Student: What is the target, and where does the binder sit?

Tutor: It is an antibiotic biosynthesis monooxygenase from Maritimibacter. The binder, a nanobody, is modelled against a helical stretch and a neighbouring strand. All structures and binding outcomes here are predictions, not measurements.

Student: Here is the target sequence: MYKFIITIDCVPGGREKILARAPVAQAATRAEAGCLQYDFFACTDKPERLVFVETWQDRAAHDFHMEQGHTKDFIAFHEQFHDRLVFETVQPATDQ

And the starting nanobody, numbered sequentially along its chain: QVQLQESGGGLVQPGGSLRLSCAASGSVSSIIGMGWYRQPPGKQREWVATILRGGSLLYADSVKGRFAISRDNAKNTVYLQMNDLKPEDTAVYYCNAWGVPDSSWGQGTQVTVSS

Predicted starting complex, target first:
Amino acid sequence: MYKFIITIDCVPGGREKILARAPVAQAATRAEAGCLQYDFFACTDKPERLVFVETWQDRAAHDFHMEQGHTKDFIAFHEQFHDRLVFETVQPATDQ
Amino acid sequence: QVQLQESGGGLVQPGGSLRLSCAASGSVSSIIGMGWYRQPPGKQREWVATILRGGSLLYADSVKGRFAISRDNAKNTVYLQMNDLKPEDTAVYYCNAWGVPDSSWGQGTQVTVSS
């Protein structure tokens, strides 16, 4: 399992433009066989903060996703609205 | 940690060319994309081009057909070949890497297109 959280602080008005395309991006991505989760979240009190939570079967599934036409189109669209991007890989807590 | 170092900026006449370089060092295996942004004088930073880990190339409309992004994996270096430069291309150019904790940015390199 390959899971990560992407936090994007957008330029003014950028979050709303990204969210307008989010349903299409989610539908296309969730149709990929290796996609386990692809969710967008808007921060309730920071109007330009957007969070993506992604879970993939493995890294190969995410690599396949990154090369899909719909993914590249969406990346080219939302790159113009970034002010800051934080990428965090999620690991299970270890209770050994 | 990923560290980025840009180079190759300078003063060039309209219609001229420059090649920017961005050398990445440190924990480079986690990078899923590298790209270029630029900040024109008095304006917000804007996206220019991205090369994805799988080799796909993405460009802003304003630079398509004039700029070419490429990568040398052996050197962990990304290049931006800028051709047919125009005064509106004048900016500080920043290299960026994502897919790492906190987006990594270089210090920037100045490109000035002037007669």

Each substitution is in the binder, and each mutant is compared with the template, the best design so far. True or false: V100P should boost affinity.

Tutor: False; predicted affinity stays about level, so the template stands. In CDR3, V100 only grazes the target's F87, while proline packs against Y2, F87 and T89. Binder Y37 gains target H82, but binder W98 loses target I75, so gains and losses may cancel.

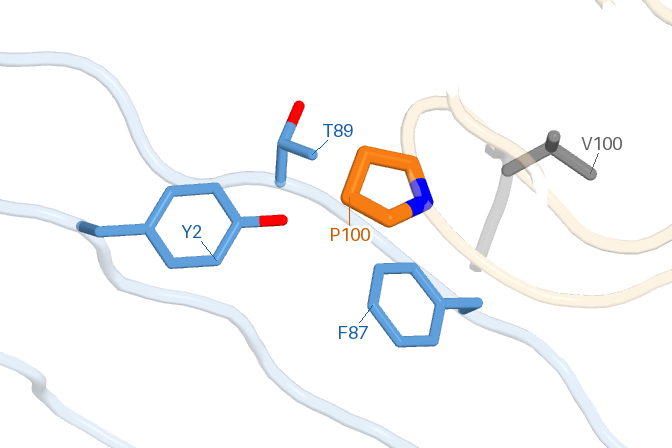
V100P by target Y2, F87 and T89, with the old side chain gray, the new one orange and target residues blue. Each close-up shows one of several predicted models, with close polar atoms joined by dashes; the discussion ignores those that don't recur across predictions.

Student: Does the R53M, V100M mutant bind more tightly than the template?

Tutor: Yes, more tightly in the model, and it becomes the template. In CDR2, R53 forms a salt bridge with target D63 but sits near the like-charged R59; methionine makes no lasting contact. M100 packs against target F4, F87 and T89, and the pose shifts. Less repulsion or better hydrophobic packing could be responsible; neither substitution is isolated.

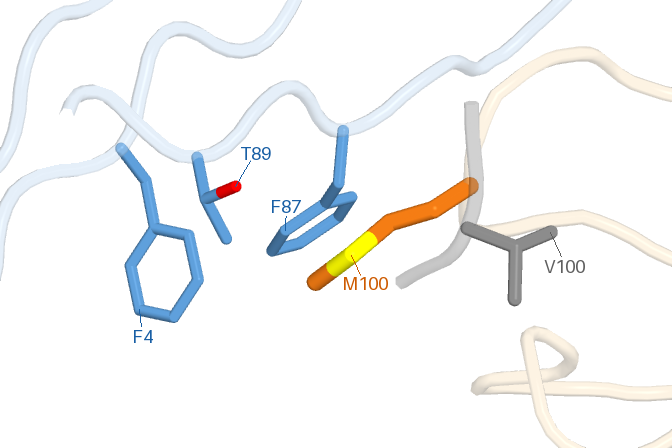
V100M by target F4, F87 and T89.

Student: What is your estimate for L52Y with L58T?

Tutor: They weaken binding greatly, by this estimate, leaving no reliable pose. Both CDR2 leucines rest on the target's helical I75, and L58 also on A76. A bulkier or more polar replacement may suit that nonpolar patch poorly.

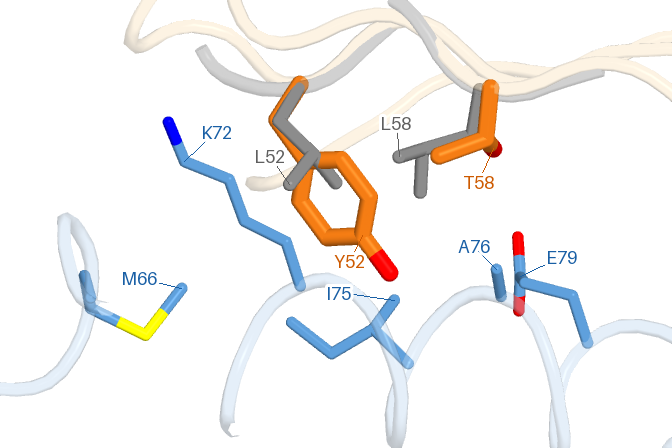
L52Y and L58T overlaid on the template's pose, by target M66, K72, I75, A76 and E79.

Student: Would it bind better or worse after W98V?

Tutor: Far worse, the prediction says, with no dependable placement. CDR3's W98 hydrogen-bonds to target E79 and packs against E79, L85 and F87, linking helix and strand. Valine has neither the ring NH nor, presumably, the reach.

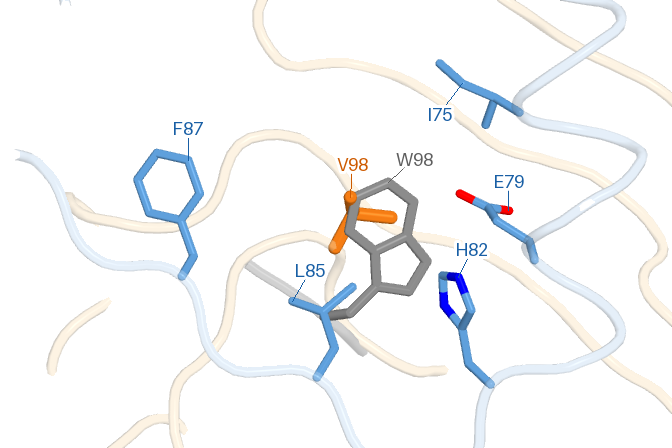
W98V by target I75, E79, H82, L85 and F87.

Student: Does the P101R mutant retain less affinity?

Tutor: No, it is predicted to hold much more, and is the new template. P101 merely brushes target V86 and F87; R101 makes a backbone-to-backbone hydrogen bond with F87. Proline has no backbone NH, so the gain plausibly comes from better pairing with the strand rather than from arginine's charge. It comes despite binder D102 losing its salt bridge to target R84.

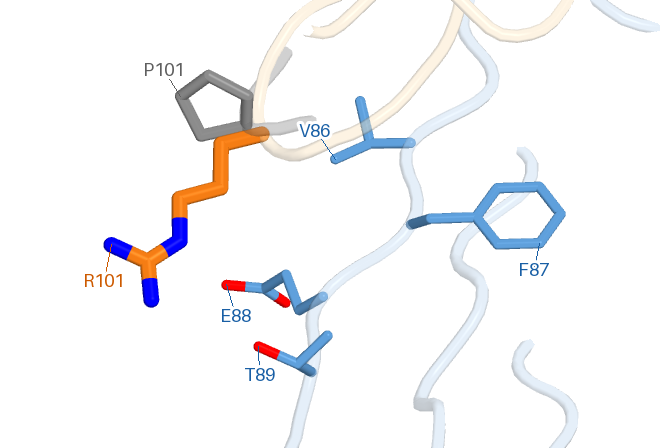
P101R by target V86, F87, E88 and T89.

Student: What would you expect from L58A with N96D?

Tutor: Probably much weaker binding; the model finds no convincing pose. Alanine would give up much of L58's packing on target I75 and A76. N96, in CDR3, hardly meets target H82, and aspartate adds a charge there. Either could be the cause.

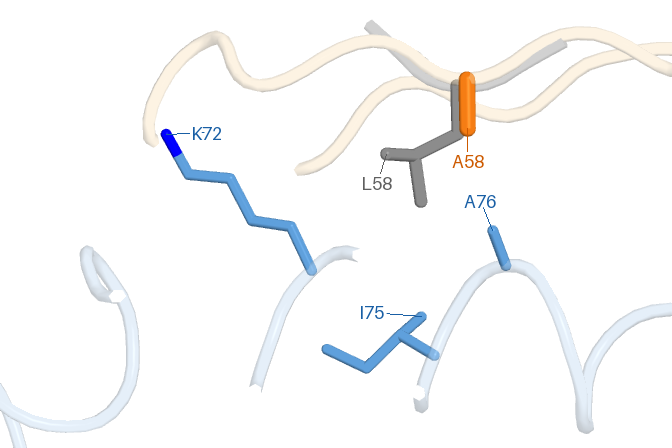
L58A overlaid on the template's pose, by target K72, I75 and A76.

Student: True or false: D102G would raise affinity.

Tutor: False; computed affinity falls sharply. Both residues only skim target L85 and V86, so direct contacts don't explain it. Binder M100 loses target F4 and F87, and binder T50 its packing on E79, hinting at a change in CDR3's shape.

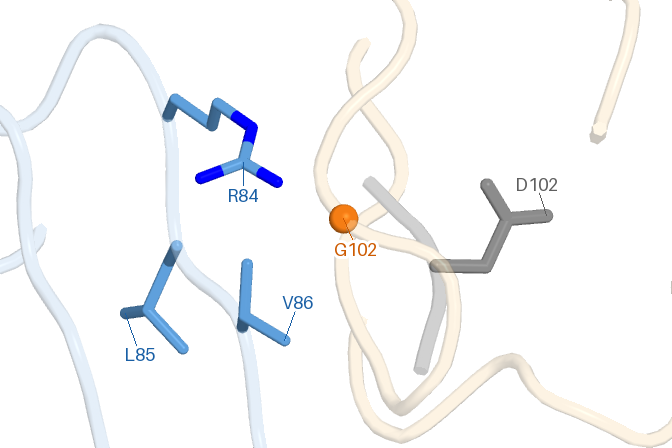
D102G by target R84, L85 and V86.

Student: Is the S56Y, W98K mutant a tighter binder?

Tutor: No, it is modelled as less tight. In CDR2, S56 hydrogen-bonds to target K72; tyrosine packs on M66 instead. K98 forms a salt bridge with target E79 and touches H82 and L85, but lacks tryptophan's F87 contact. Binder M100 also loses its packing, so the new contacts apparently fail to compensate.

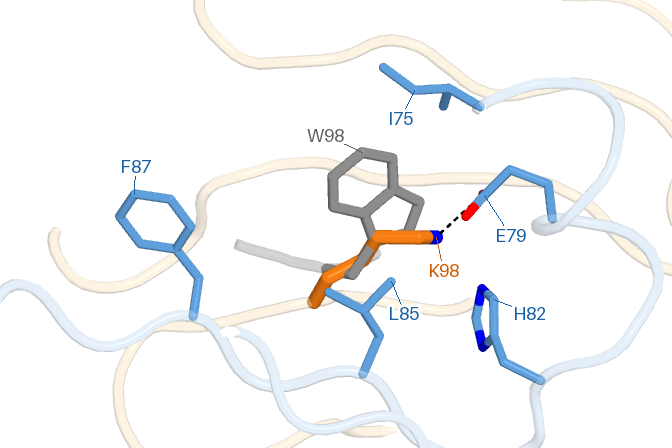
W98K by target I75, E79, H82, L85 and F87.

Student: Does S103V strengthen, weaken or preserve binding?

Tutor: It weakens it severely, by this estimate, and no pose is trustworthy. CDR3's S103 lies against target R84 and hydrogen-bonds to the backbone of L85. Valine lacks the small hydroxyl that seems to fit this strand edge.

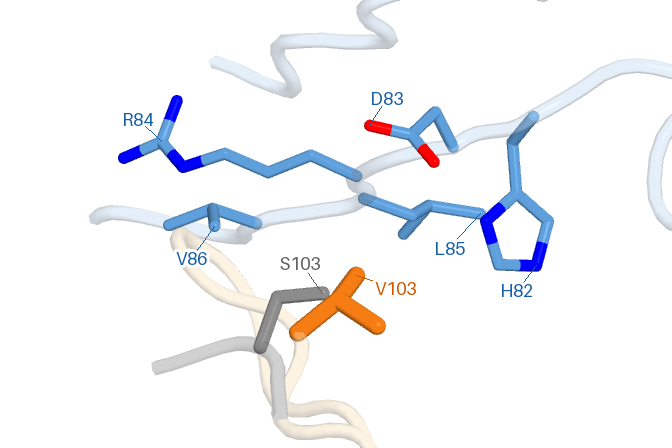
S103V overlaid on the template's pose, by target H82, D83, R84, L85 and V86.

Student: Better or worse after D102P and S103I?

Tutor: Much worse, with no credible predicted pose. Isoleucine also removes the hydroxyl that bonds to target L85. D102 has little target contact to lose, but proline could alter the loop's shape. Their shares can't be separated.

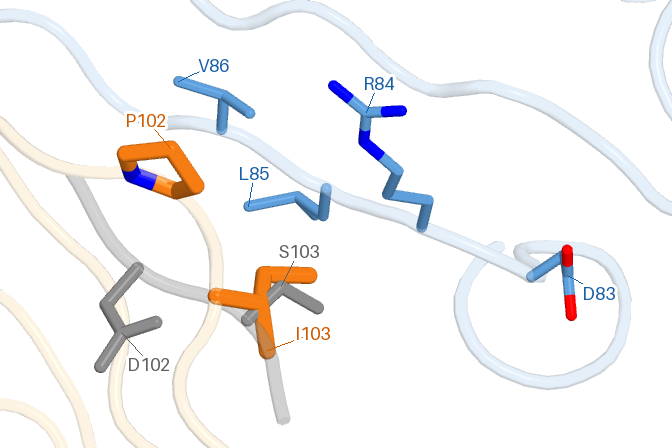
S103I and D102P by target D83, R84, L85 and V86.

Student: Does the I32V, S56K mutant keep less affinity?

Tutor: Yes, far less is expected, and its placement is uncertain. Valine shortens CDR1's I32, which packs on target F87. Lysine replaces S56's hydrogen bond partner for target K72 with a like charge. Either might hurt.

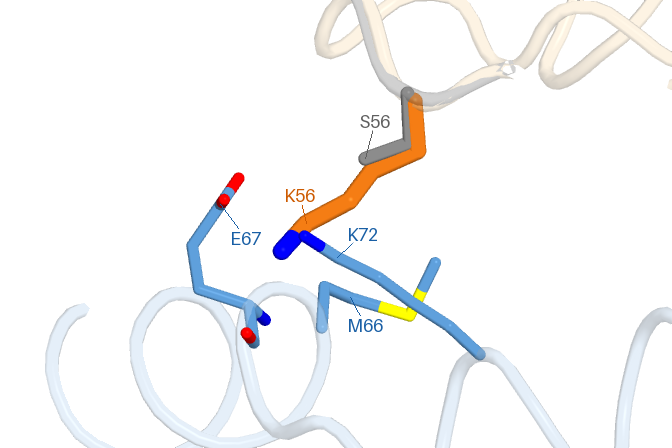
S56K overlaid on the template's pose, by target M66, E67 and K72.

Student: What should W98I do, if anything?

Tutor: Probably weaken binding a great deal. Isoleucine loses tryptophan's contacts with target E79, L85 and F87 and lands on R21, away from the site. Binder T50 lets go of E79 too. Being hydrophobic seems insufficient here.

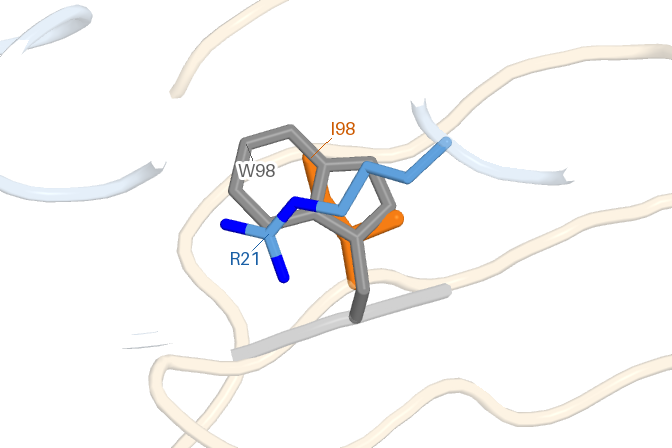
W98I by target R21, with the template overlaid on the mutant's pose.

Student: True or false: S56F with G99D improves affinity.

Tutor: False; predicted affinity drops steeply, without a settled pose. Phenylalanine cannot keep S56's hydrogen bond to target K72. CDR3's G99 pairs backbone to backbone with target F87, where adding a side chain may cause crowding. Neither is tested alone.

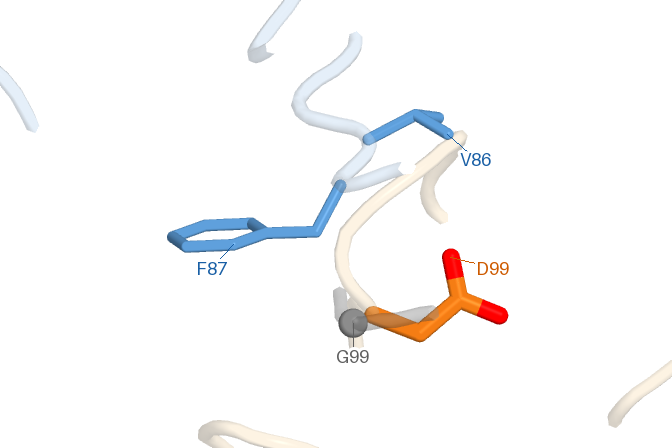
G99D overlaid on the template's pose, by target V86 and F87.

Student: Does the I32F, G33S mutant bind more tightly?

Tutor: Yes, according to the model, and it takes over as template. F32 keeps isoleucine's contact with target F87 and also reaches M66. G33 has no stable contact, whereas S33 hydrogen-bonds to target E79. Both CDR1 changes look useful, though the credit can't be divided.

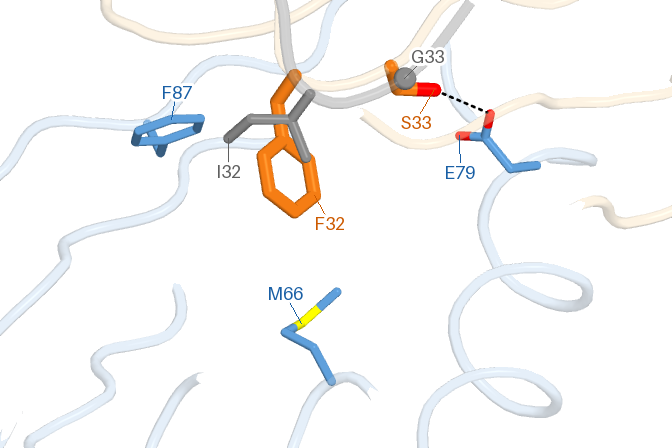
I32F and G33S by target M66, E79 and F87.

Student: What is your estimate for W98I with S103Y?

Tutor: Greatly weakened binding, by this estimate. Y103 spreads across target H82 through L85, hydrogen-bonding to H82 and D83's backbone instead of L85's. But I98 keeps only L85, and the bonds from binder S33 to target E79 and binder G99 to target F87 vanish. W98I alone fares badly on the previous template, so it may account for this.

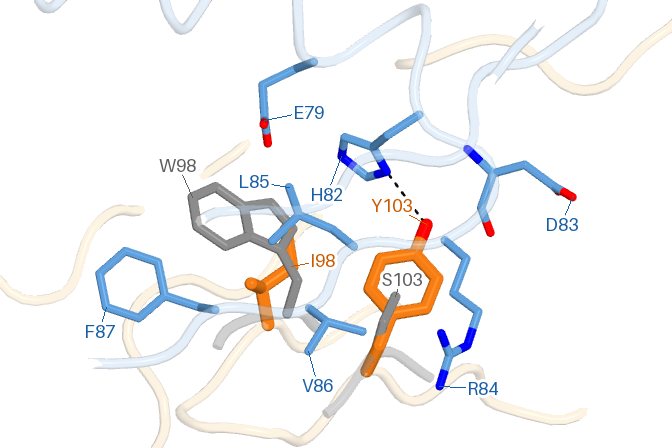
S103Y and W98I by target E79 and H82 through F87.

Student: Better or worse with F32P and L52Y?

Tutor: Far worse in prediction, with no reliable pose. Proline removes the ring lying on target M66 and F87, and tyrosine again replaces the leucine on I75. Both mutants carrying L52Y fare poorly, but each has a second substitution.

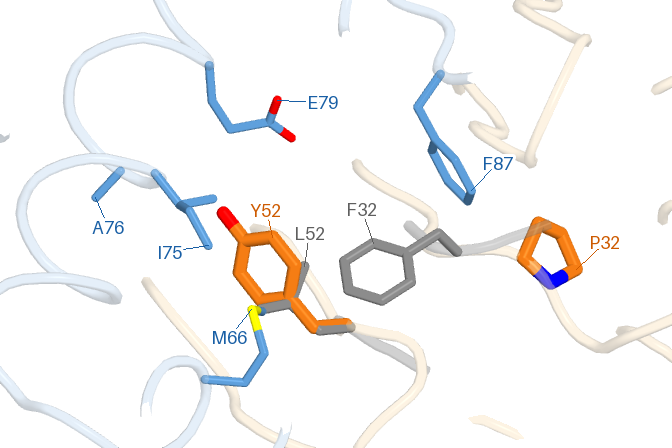
L52Y and F32P overlaid on the template's pose, by target M66, I75, A76, E79 and F87.

Student: Which design is best overall?

Tutor: The one carrying I32F, G33S, R53M, V100M and P101R, predicted to bind far better than the start, with a confident interface: QVQLQESGGGLVQPGGSLRLSCAASGSVSSIFSMGWYRQPPGKQREWVATILMGGSLLYADSVKGRFAISRDNAKNTVYLQMNDLKPEDTAVYYCNAWGMRDSSWGQGTQVTVSS

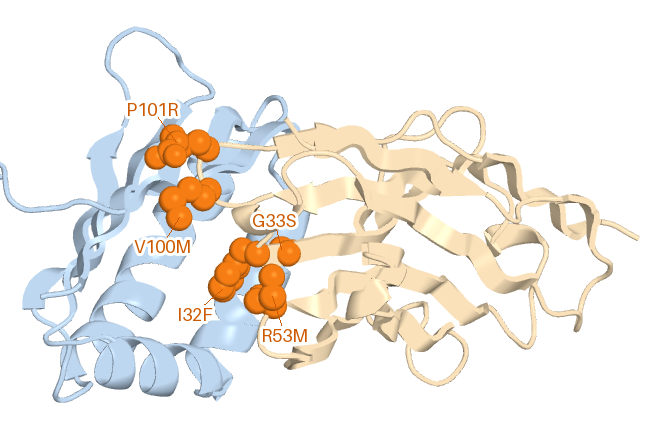
The final complex, with the target pale blue, the binder pale orange and side chains that differ from the start as orange spheres.

Student: So what does this target want?

Tutor: The predictions favor a CDR3 that pairs with the target's strand: binder G99 and R101 bond to F87's backbone, and S103 to L85's. They favor tryptophan at binder position 98, joining target E79, L85 and F87, with further hydrogen bonds to E79 from binder S33, Y37 and T50.

Hydrophobic side chains supply the packing: binder F32 on target M66 and F87, M100 on F87 and T89, and L52, L58 and framework W47 on the helix around I75 and A76.

The predictions argue against replacing W98 and against proline at 101, glycine at 102 or valine at 103. Changing L52, S56, L58 or G99 also looks risky, though that evidence comes only from paired substitutions.